The target is a bacteriochlorophyll 4-vinyl reductase from Pseudomonadota, possibly a single domain of the protein. Its site is a largely helical patch with a hydrophobic middle and basic side chains around the edges. The binder is a nanobody, numbered sequentially along its chain rather than by an antibody scheme. None of these binders has been made or assayed, so every structure and binding effect is a prediction.

Target sequence: MTANIHHGRIGPNSIIRVAEALEAAHGTAAVTELLNRAELSRYLDAMPTEMVLEGEAIALQQALRAQLGIPAARAVARDAGLRTGDYLLANRIPRSAQRLLKILPARLAARVLLKAIRGNAWTFVGTGIFDAEPKFPPMIFITNSLICRGETADEPLCDYYVGTFERLFRQLVHKKAVVTEIACHAKGDRRCVFEVHW

Starting binder: QVQLQESGGGLVQPGGSLRLSCAASGRISDDFNMSWFRQAPGKEREFVAVAIFPWGLEFYADSVQGRFTVSRDDAKNTVYLQMNSLKPEDTAVYYCAIGDDGDDGDDALYWGQGTQVTVSS

Computed backbone of the complex, before any changes:
């Protein structure tokens, strides 16, 4: 294992889409407060265009929960995930591949999508570990999830990932796909587990 | 715009091999995907194989895994389905489909007209 120049870095959607979702739900002043709490006030002038340190995304999620309380923070994070999925569909996933997935049987489309996600997982899990079991119902596993890192809660906290995976699966695999976080490290589980069902 | 023509089908004995070709009569980008489907008489069309070249991924139906292989001609707009160890249940019309991103929202999915494969003892 050698240091990857992107090790410990993730895509800027983890910052940008959280700010967008928070602004939509709670207004511009809430975004200013969030970025100040997370010590990311430099992003008030211009959002990041490059990979960010995972510690920045961790701090942002912790600040979001501190500012809003867990239920409201979870709603914002889920919306941020949905927005991230939309960004990926518009900007990162080839449209011909999207058309292809839509003509495949749903269970096969899920296998294809999960394989593609695995190949790019380093861009959103940072130093965490992504794994998946594609047989229906597909299961997604994230060890050391940066979304809930350092938190203890009575409920799952990785709604950013839930929203992202659900948007992708609904658009590419099955219109009625639902993603549920059925285990979460913040609740004391060994890792975060996401079930995809349709 | 783009027309696909399958070829290479025919009659073959069980255990034999065939290579199907799918030639595009138009401009296809370097980053495309291809898939093969088949339809036996009285049955629904079923998935056979897919390659998503930008992702470096290939997937096969369980019934053909290990026997069929997809590939492309690096020089031209042609993709192939190599079919080995053929069985009577592989008898069907085989269709290729090619997805191409084109330029800035000109993505398309093209279908061929089909080529008959018959495996009989």
């Amino acid at each position: 294992m050698t240091a990857n120049i992107h090790h410990g870095r993730i895509g800027p959607n983890s910052i940008i889409r959280v700010a967008e979702a928070l602004e939509a739900a709670h207004g511009t002043a809430a975004v200013t407060e969030l970025l100040n709490r997370a010590e990311l006030s430099r992003y008030l002038d211009a959002m990041p265009t490059e990979m960010v340190l995972e510690g920045e995304a961790i701090a942002l999620q912790q600040a979001l929960r501190a500012q809003l309380g867990i239920p409201a923070a979870r709603a914002v994070a889920r919306d941020a995930g949905l927005r991230t999925g939309d960004y990926l569909l518009a900007n990162r996933i080839p449209r011909s591949a999207q058309r292809l997935l839509k003509i495949l049987p749903a269970r096969l489309a899920a296998r294809v999508l999960l394989k593609a996600i695995r190949g790019n997982a380093w861009t959103f899990v940072g130093t965490g570990i992504f794994d998946a079991e594609p047989k229906f119902p597909p299961m997604i596993f994230i060890t050391n999830s940066l979304i809930c890192r350092g938190e203890t809660a009575d409920e799952p906290l990785c709604d950013y990932y839930v929203g992202t995976f659900e948007r992708l699966f609904r658009q590419l695999v099955h219109k009625k796909a639902v993603v549920t976080e059925i285990a979460c490290h913040a609740k004391g589980d060994r890792r975060c587990v996401f079930e995809v069902h349709w | 715009q783009v027309q696909l023509q399958e070829s290479g089908g025919g009659l073959v004995q069980p255990g034999g091999s065939l290579r199907l070709s799918c030639a595009a009569s138009g401009r296809i980008s370097d980053d495309f995907n291809m898939s093969w489907f088949r339809q036996a008489p009285g049955k629904e069309r079923e998935f056979v194989a897919v390659a998503i070249f930008p992702w470096g991924l290939e997937f096969y139906a369980d019934s053909v895994q290990g026997r069929f292989t997809v590939s492309r001609d690096d020089a031209k707009n042609t993709v192939y389905l190599q079919m080995n160890s053929l069985k009577p249940e592989d008898t069907a019309v085989y269709y290729c489909a090619i997805g191409d991103d084109g330029d800035d929202g000109d993505d398309a999915l093209y279908w061929g007209q089909g080529t008959q494969v018959t495996v009989s003892s």

At the start, the binder's CDR2 and nearby framework cover a hydrophobic surface that includes the target's Leu100, Ile103, Leu104, Leu108 and Val112. Its acidic CDR3 faces the target's Arg95, Ser96 and Arg99. Each trial makes swaps in the parent, the best design so far, and is compared with it.

Trial 1 combines Ser35→Leu in CDR1, Leu57→Phe and Phe59→Tyr in CDR2, and Leu109→Met in CDR3. Ser35 grazes the target's Leu100, Leu57 lies against its Lys115 and Ala116, Phe59 covers its Leu108, Arg111, Val112 and Lys115, and Leu109 meets its Ile103. Together, the swaps yield a far looser predicted binder, and the parent stays. The variant cannot be placed reliably on the target. Added bulk may crowd the interface, but no single swap can be blamed.

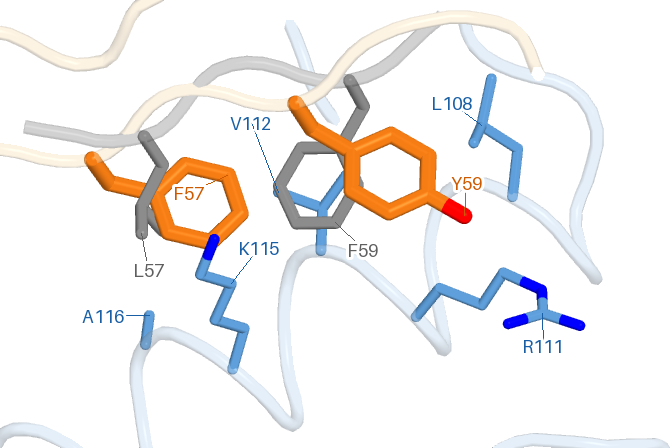
Phe59→Tyr and Leu57→Phe near the target's Leu108, Arg111, Val112, Lys115 and Ala116, with old side chains gray, new ones orange and target residues blue. Here and below, any dashes link polar atoms that lie close in one sampled model; the text goes by what most predictions agree on, which may be fewer bonds.

Trial 2 makes Leu109→Val alone, shortening the CDR3 side chain that rests on the target's Ile103. Predicted affinity declines, and the swap is dropped. Valine touches the target's Arg99 instead, and the binder's Asp101 loses a hydrogen bond to the target's Ser96. A shorter, β-branched residue probably fits this spot less well than leucine.

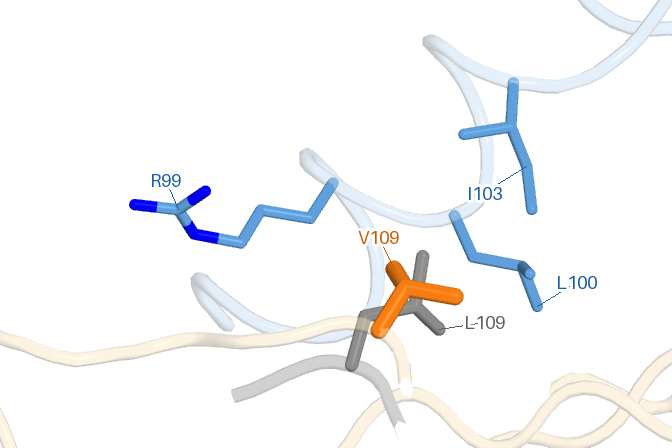
Leu109→Val with the target's Arg99, Leu100 and Ile103.

Trial 3 is Gly99→Ala in CDR3, where the glycine only brushes the target's Ser96. The swap seems to help predicted binding, and the variant becomes the parent. The new methyl group sits against the target's Ser96 and Leu100, and the binder's Val50 gains contact with the target's Leu104, although Asn33 in CDR1 loses its hydrogen bond to the Ser96 backbone. Alanine likely fills a small gap and may also stiffen the loop.

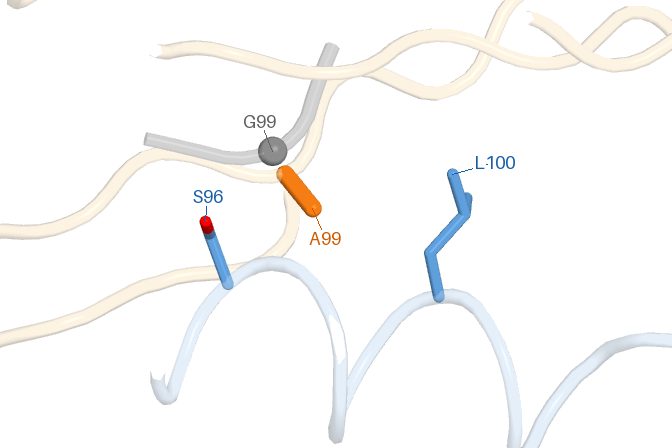
Gly99→Ala with the target's Ser96 and Leu100.

Trial 4 brings Asp101→Glu, Asp104→Glu, Gly105→Glu and Asp107→Gly to CDR3. Asp101 hydrogen-bonds to the target's Ser96 and the backbone of Arg95 and Ser96, while Asp104 and Gly105 skim that arginine. Asp107 leans on the target's Arg95 and Arg99, forming a salt bridge with the latter. The set yields a looser binder in the model and is discarded. Glu101 keeps the hydrogen bonds, and the backbones of Glu104 and Glu105 bond to the target's Arg95, but Gly107 hardly reaches either arginine. The lost salt bridge is a plausible cost, though it is not tested alone.

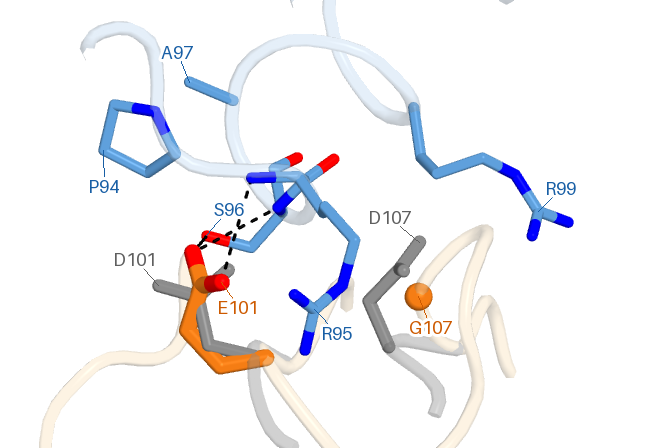
Asp101→Glu and Asp107→Gly with the target's Pro94, Arg95, Ser96 and Arg99.

Trial 5 tries Gly102→Asp, at a CDR3 position with no lasting target contact. Computed affinity falls, so glycine stays. The aspartate finds no partner either, and the only change is an added contact between the binder's Asp101 and the target's Arg95. The contacts do not explain the decline; the loop may need glycine's flexibility here.

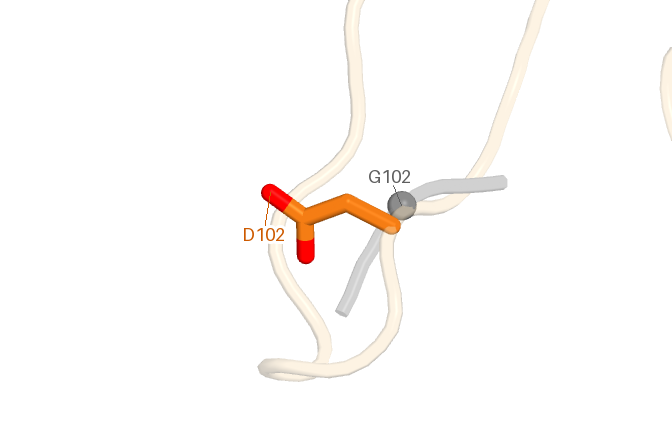
Gly102→Asp, with no target residue close enough to draw.

Trial 6 joins Leu57→Phe in CDR2 with Ala99→Met, Asp100→Tyr and Asp107→Thr in CDR3. Leu57 touches the target's Lys115, Ala99 its Ser96 and Leu100, and Asp100 just reaches its Ser96. Asp107 holds the salt bridge to its Arg99. The combination seems to hurt predicted binding badly and is not kept. Phe57 adds the target's Ala116 and Met99 extends to its Arg99 and Ile103, but Tyr100 gains nothing and Thr107 cannot form a salt bridge. The binder's Val50 and Leu109 lose their contacts with the target's Leu104 and Ile103. Methionine may overfill the space that alanine suits, though the other swaps could contribute.

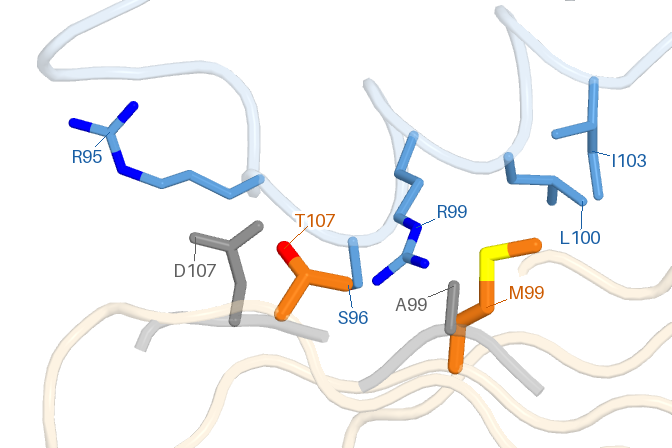
Asp107→Thr and Ala99→Met with the target's Arg95, Ser96, Arg99, Leu100 and Ile103.

Trial 7 makes Met34→Gly in CDR1 and Asp100→Asn, Asp101→Glu and Ala108→Leu in CDR3. Met34, Asp100 and Ala108 lightly touch the target's Leu100, Ser96 and Arg99, respectively, and Asp101 bonds to its Arg95 and Ser96. The result is a looser predicted binder, leaving the parent in place. Leu108 now presses on the target's Arg99, but Glu101 makes none of the former hydrogen bonds, and the binder's Asp107 loses contacts with both arginines. CDR3 appears to shift. Residue 34 usually points into a nanobody's core, so glycine there may also unsettle the fold.

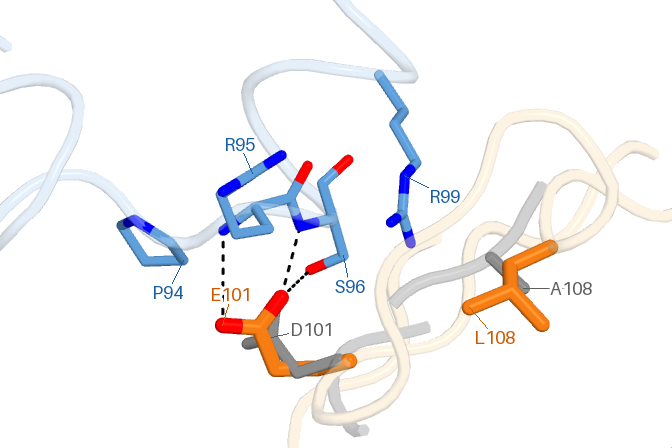
Asp101→Glu and Ala108→Leu with the target's Pro94, Arg95, Ser96 and Arg99.

Trial 8 is Gly105→Tyr, replacing a CDR3 residue at the fringe of the target's Arg95. Modelled affinity declines, and the parent is retained. Tyrosine makes no consistent contact, while the binder's Asp101 loses a hydrogen bond to the target's Ser96 and its Asp107 loses the salt bridge to Arg99. The large ring probably disturbs the loop without offering anything in return.

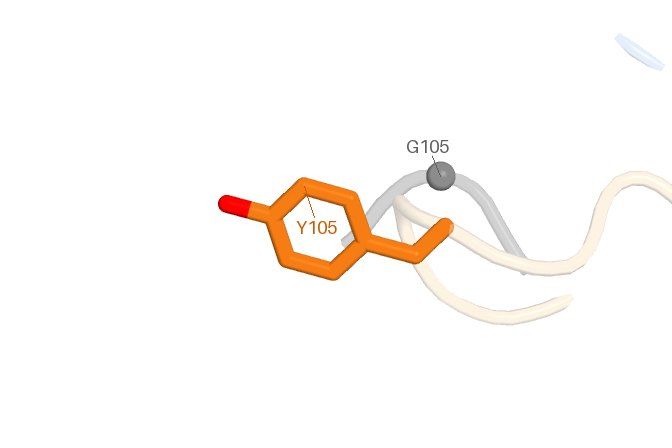
Gly105→Tyr, with the old binder laid onto the new pose and no target residue close enough to draw.

Trial 9 returns to Leu109→Val, now in the parent carrying Ala99, where leucine still contacts the target's Ile103. The swap again seems to hurt predicted binding and is dropped. This time valine touches both Arg99 and Ile103 of the target. Merely reaching Ile103 is apparently not enough, and leucine's shape probably matters.

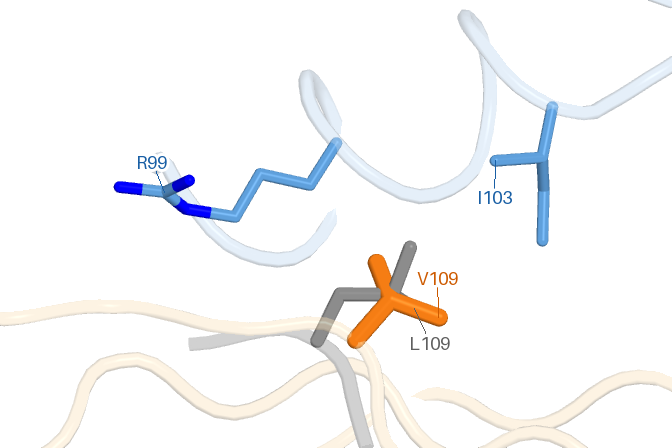
Leu109→Val with the target's Arg99 and Ile103.

Trial 10 tests Leu109→Phe, putting an aromatic ring at the same contact with the target's Ile103. It yields a much looser predicted binder, so leucine stays. The ring meets the target's Arg99 as well as Ile103, and the binder's Asp107 loses its backbone hydrogen bond to that arginine. With both smaller and larger residues faring worse, this position appears to need a close steric match.

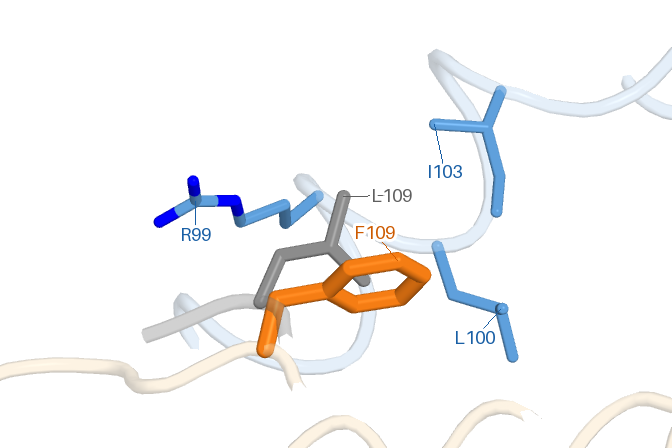
Leu109→Phe with the target's Arg99, Leu100 and Ile103.

Trial 11 combines Ser35→Asn in CDR1, Leu57→Phe in CDR2, and Ala97→Gln and Asp101→Glu in CDR3. Ser35 grazes the target's Leu100 and Leu104, Leu57 meets its Lys115, the binder's Ala97 skims its Ile103, and Asp101 bonds to its Arg95 and Ser96. Predicted affinity drops sharply, and the set is discarded. No dependable bound arrangement emerges. Larger polar groups at 35 and 97 may suit the hydrophobic surface poorly. Phe57 also features in each of the sharply declining combinations so far, but never alone.

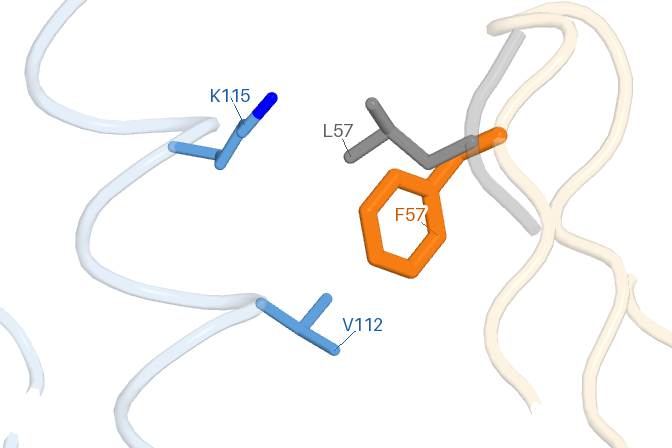
Leu57→Phe near the target's Val112 and Lys115, with the variant laid onto the earlier design's pose.

Trial 12 makes Phe32→Tyr in CDR1, where phenylalanine has no persistent target contact. The swap seems binding-neutral in the model and is not carried forward. Tyrosine only brushes the target's Ser96, so its hydroxyl is probably too peripheral to matter.

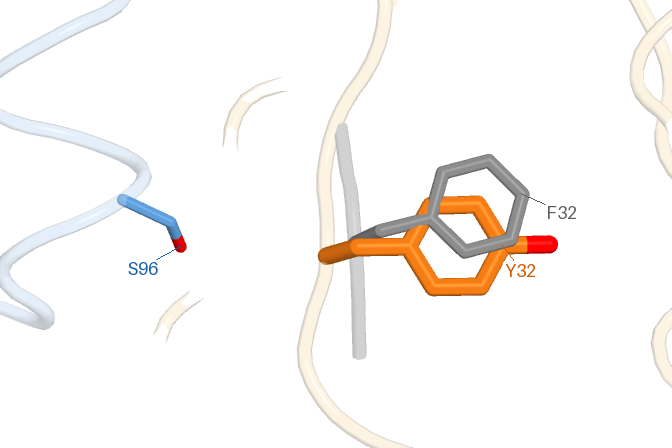
Phe32→Tyr with the target's Ser96.

Trial 13 is Ala97→Phe at the base of CDR3, where alanine makes slight contact with the target's Ile103. This yields a far looser computed binder, and the parent stands. The ring lies against the target's Leu100 and Ile103, but the binder's Phe47 loses the target's Pro105, and its Asp107 loses contacts with Arg95 and Arg99. Although the chemistry matches, the ring likely acts as a wedge where there is room only for a small residue.

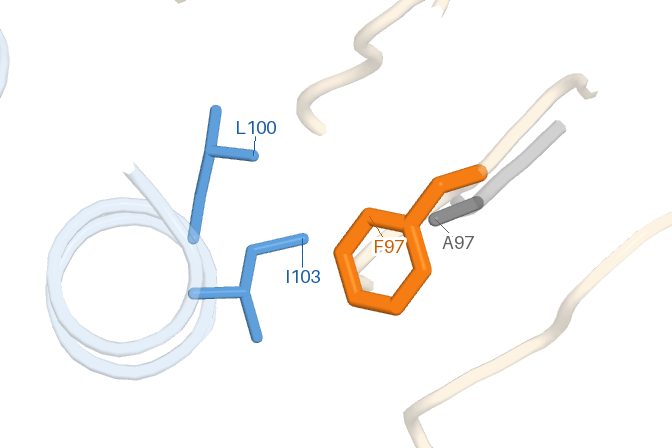
Ala97→Phe with the target's Leu100 and Ile103.

Trial 14 tries Asp104→Glu alone, lengthening a CDR3 acid that scarcely reaches the target's Arg95. Predicted affinity holds steady, and the parent is unchanged. Glutamate makes no stable contact, which suggests a solvent-facing position where either acid will do.

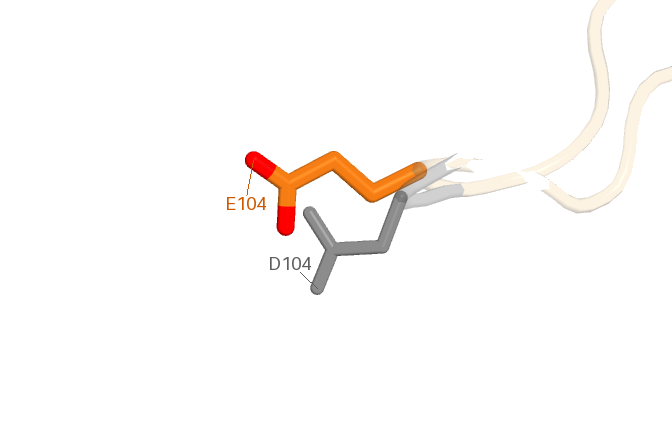
Asp104→Glu, with no target residue close enough to draw.

Trial 15 joins Leu57→Met in CDR2 with Asp101→Glu, Asp104→Glu and Gly105→Asp in CDR3. Leu57 rests on the target's Lys115, Asp101 bonds to its Arg95 and Ser96, and Asp104 and Gly105 graze its Arg95. The set seems to help predicted binding, and all four swaps enter the parent. Met57 reaches the target's Ala116 as well as Lys115. Glu101 keeps the hydrogen bonds, lies along the target's Pro94 and Arg95, and bonds through its own backbone to Arg95 and Arg99. Glu104 and Asp105 contribute little direct contact.

The backbones of the binder's Asp100 and Gly102 also gain bonds to the target's Arg99 and Arg95, respectively, while its Asp107 gives up contacts with both. A resettled CDR3 and the flexible methionine may each help, but the credit cannot be divided, and Glu101 also appears in sets that fare worse.

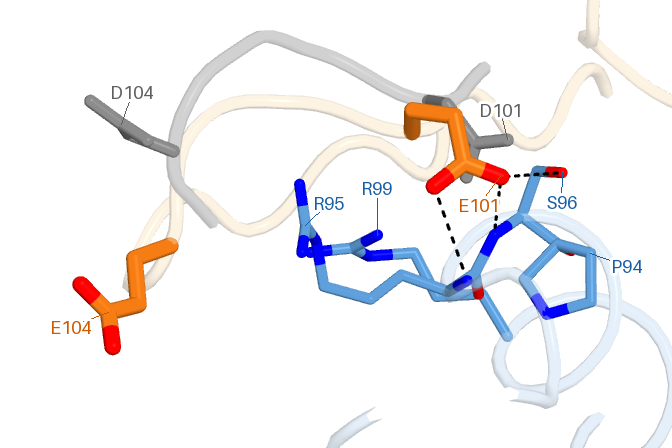
Asp101→Glu and Asp104→Glu with the target's Pro94, Arg95, Ser96 and Arg99.

Trial 16 makes Asn33→Ser in CDR1. In this parent, asparagine hydrogen-bonds to both the side chain and backbone of the target's Ser96 and touches its Leu100. The swap yields a tighter predicted binder, which becomes the parent. Serine gives up the backbone bond but keeps the other contacts. The binder's Ser35 now meets the target's Leu100, and its Ile52 trades the target's Val112 for Ala97. The smaller side chain probably lets the surfaces settle closer, outweighing this lost bond and another between the binder's Glu101 and the target's Arg95.

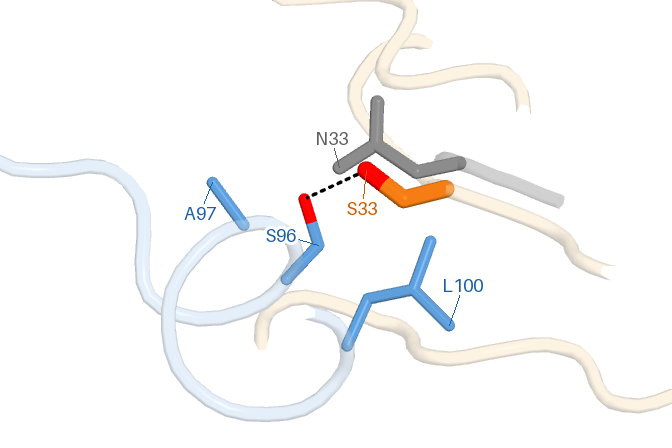
Asn33→Ser with the target's Ser96, Ala97 and Leu100.

Trial 17 reverses an earlier swap with Glu101→Asp. The glutamate contacts the target's Pro94, Arg95, Ser96 and Arg99. Expected affinity holds steady, and Glu101 is kept. Aspartate loses the bonds to the target's Ser96 side chain and Arg99, but still bonds to the backbone of Arg95 and Ser96. Those backbone groups lie at the start of a helix, a favorable place for a carboxylate, which may be why either acid serves.

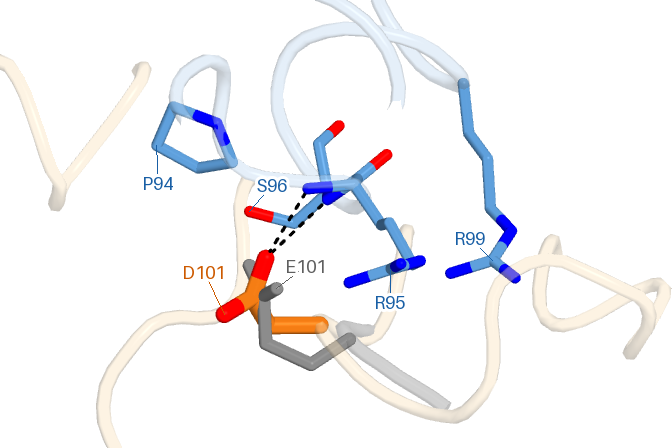
Glu101→Asp with the target's Pro94, Arg95, Ser96 and Arg99.

Trial 18 is Asp106→Asn, at a CDR3 residue whose backbone hydrogen-bonds to the target's Arg99. The swap seems neutral for predicted binding and is not adopted. Asparagine makes the same backbone bond, so the side chain's charge appears dispensable.

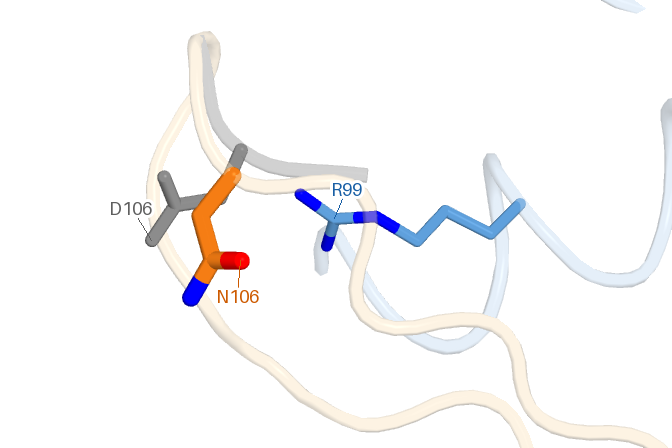
Asp106→Asn with the target's Arg99.

The best design overall is the one from trial 16, carrying Asn33→Ser, Leu57→Met, Gly99→Ala, Asp101→Glu, Asp104→Glu and Gly105→Asp. It is predicted to bind far better than the start, and its interface is modelled with confidence.

Final binder: QVQLQESGGGLVQPGGSLRLSCAASGRISDDFSMSWFRQAPGKEREFVAVAIFPWGMEFYADSVQGRFTVSRDDAKNTVYLQMNSLKPEDTAVYYCAIADEGDEDDDALYWGQGTQVTVSS

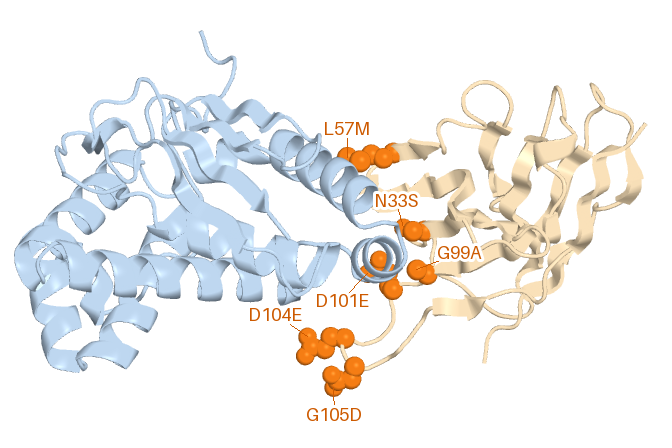
The whole final complex, with the target pale blue, the binder pale orange and side chains that differ from the start shown as orange spheres.

The predictions favor a binder that covers this target's hydrophobic face without crowding it. The binder's Phe37, Leu109 and Trp111 gather around the target's Ile103, while Phe47, Val50 and Ile52 cover the stretch from its Ala97 to Leu108. Trp55 spans the target's Ile93, Pro94, Val112 and Ala116, with Met57 and Phe59 along the helix bearing Arg111 and Lys115. Most of these binder positions are never varied, so their importance is inferred from contacts. Against the target's Ser96 and Leu100, small residues are favored: serine at binder position 33 and alanine at 99.

At the basic edge, the predictions favor a CDR3 that offers backbone hydrogen bonds to the target's Arg99, with either acid at binder position 101 to meet the backbone of Arg95 and Ser96. Negative charge is not a general gain, since it is disfavored at binder position 102 and appears unnecessary at 106. The swaps to avoid are aromatic rings at binder positions 97, 105 and 109, and valine in place of Leu109. Larger residues at 35, methionine at 99, phenylalanine at 57 and loss of Asp107 are suspect, but only from combined swaps.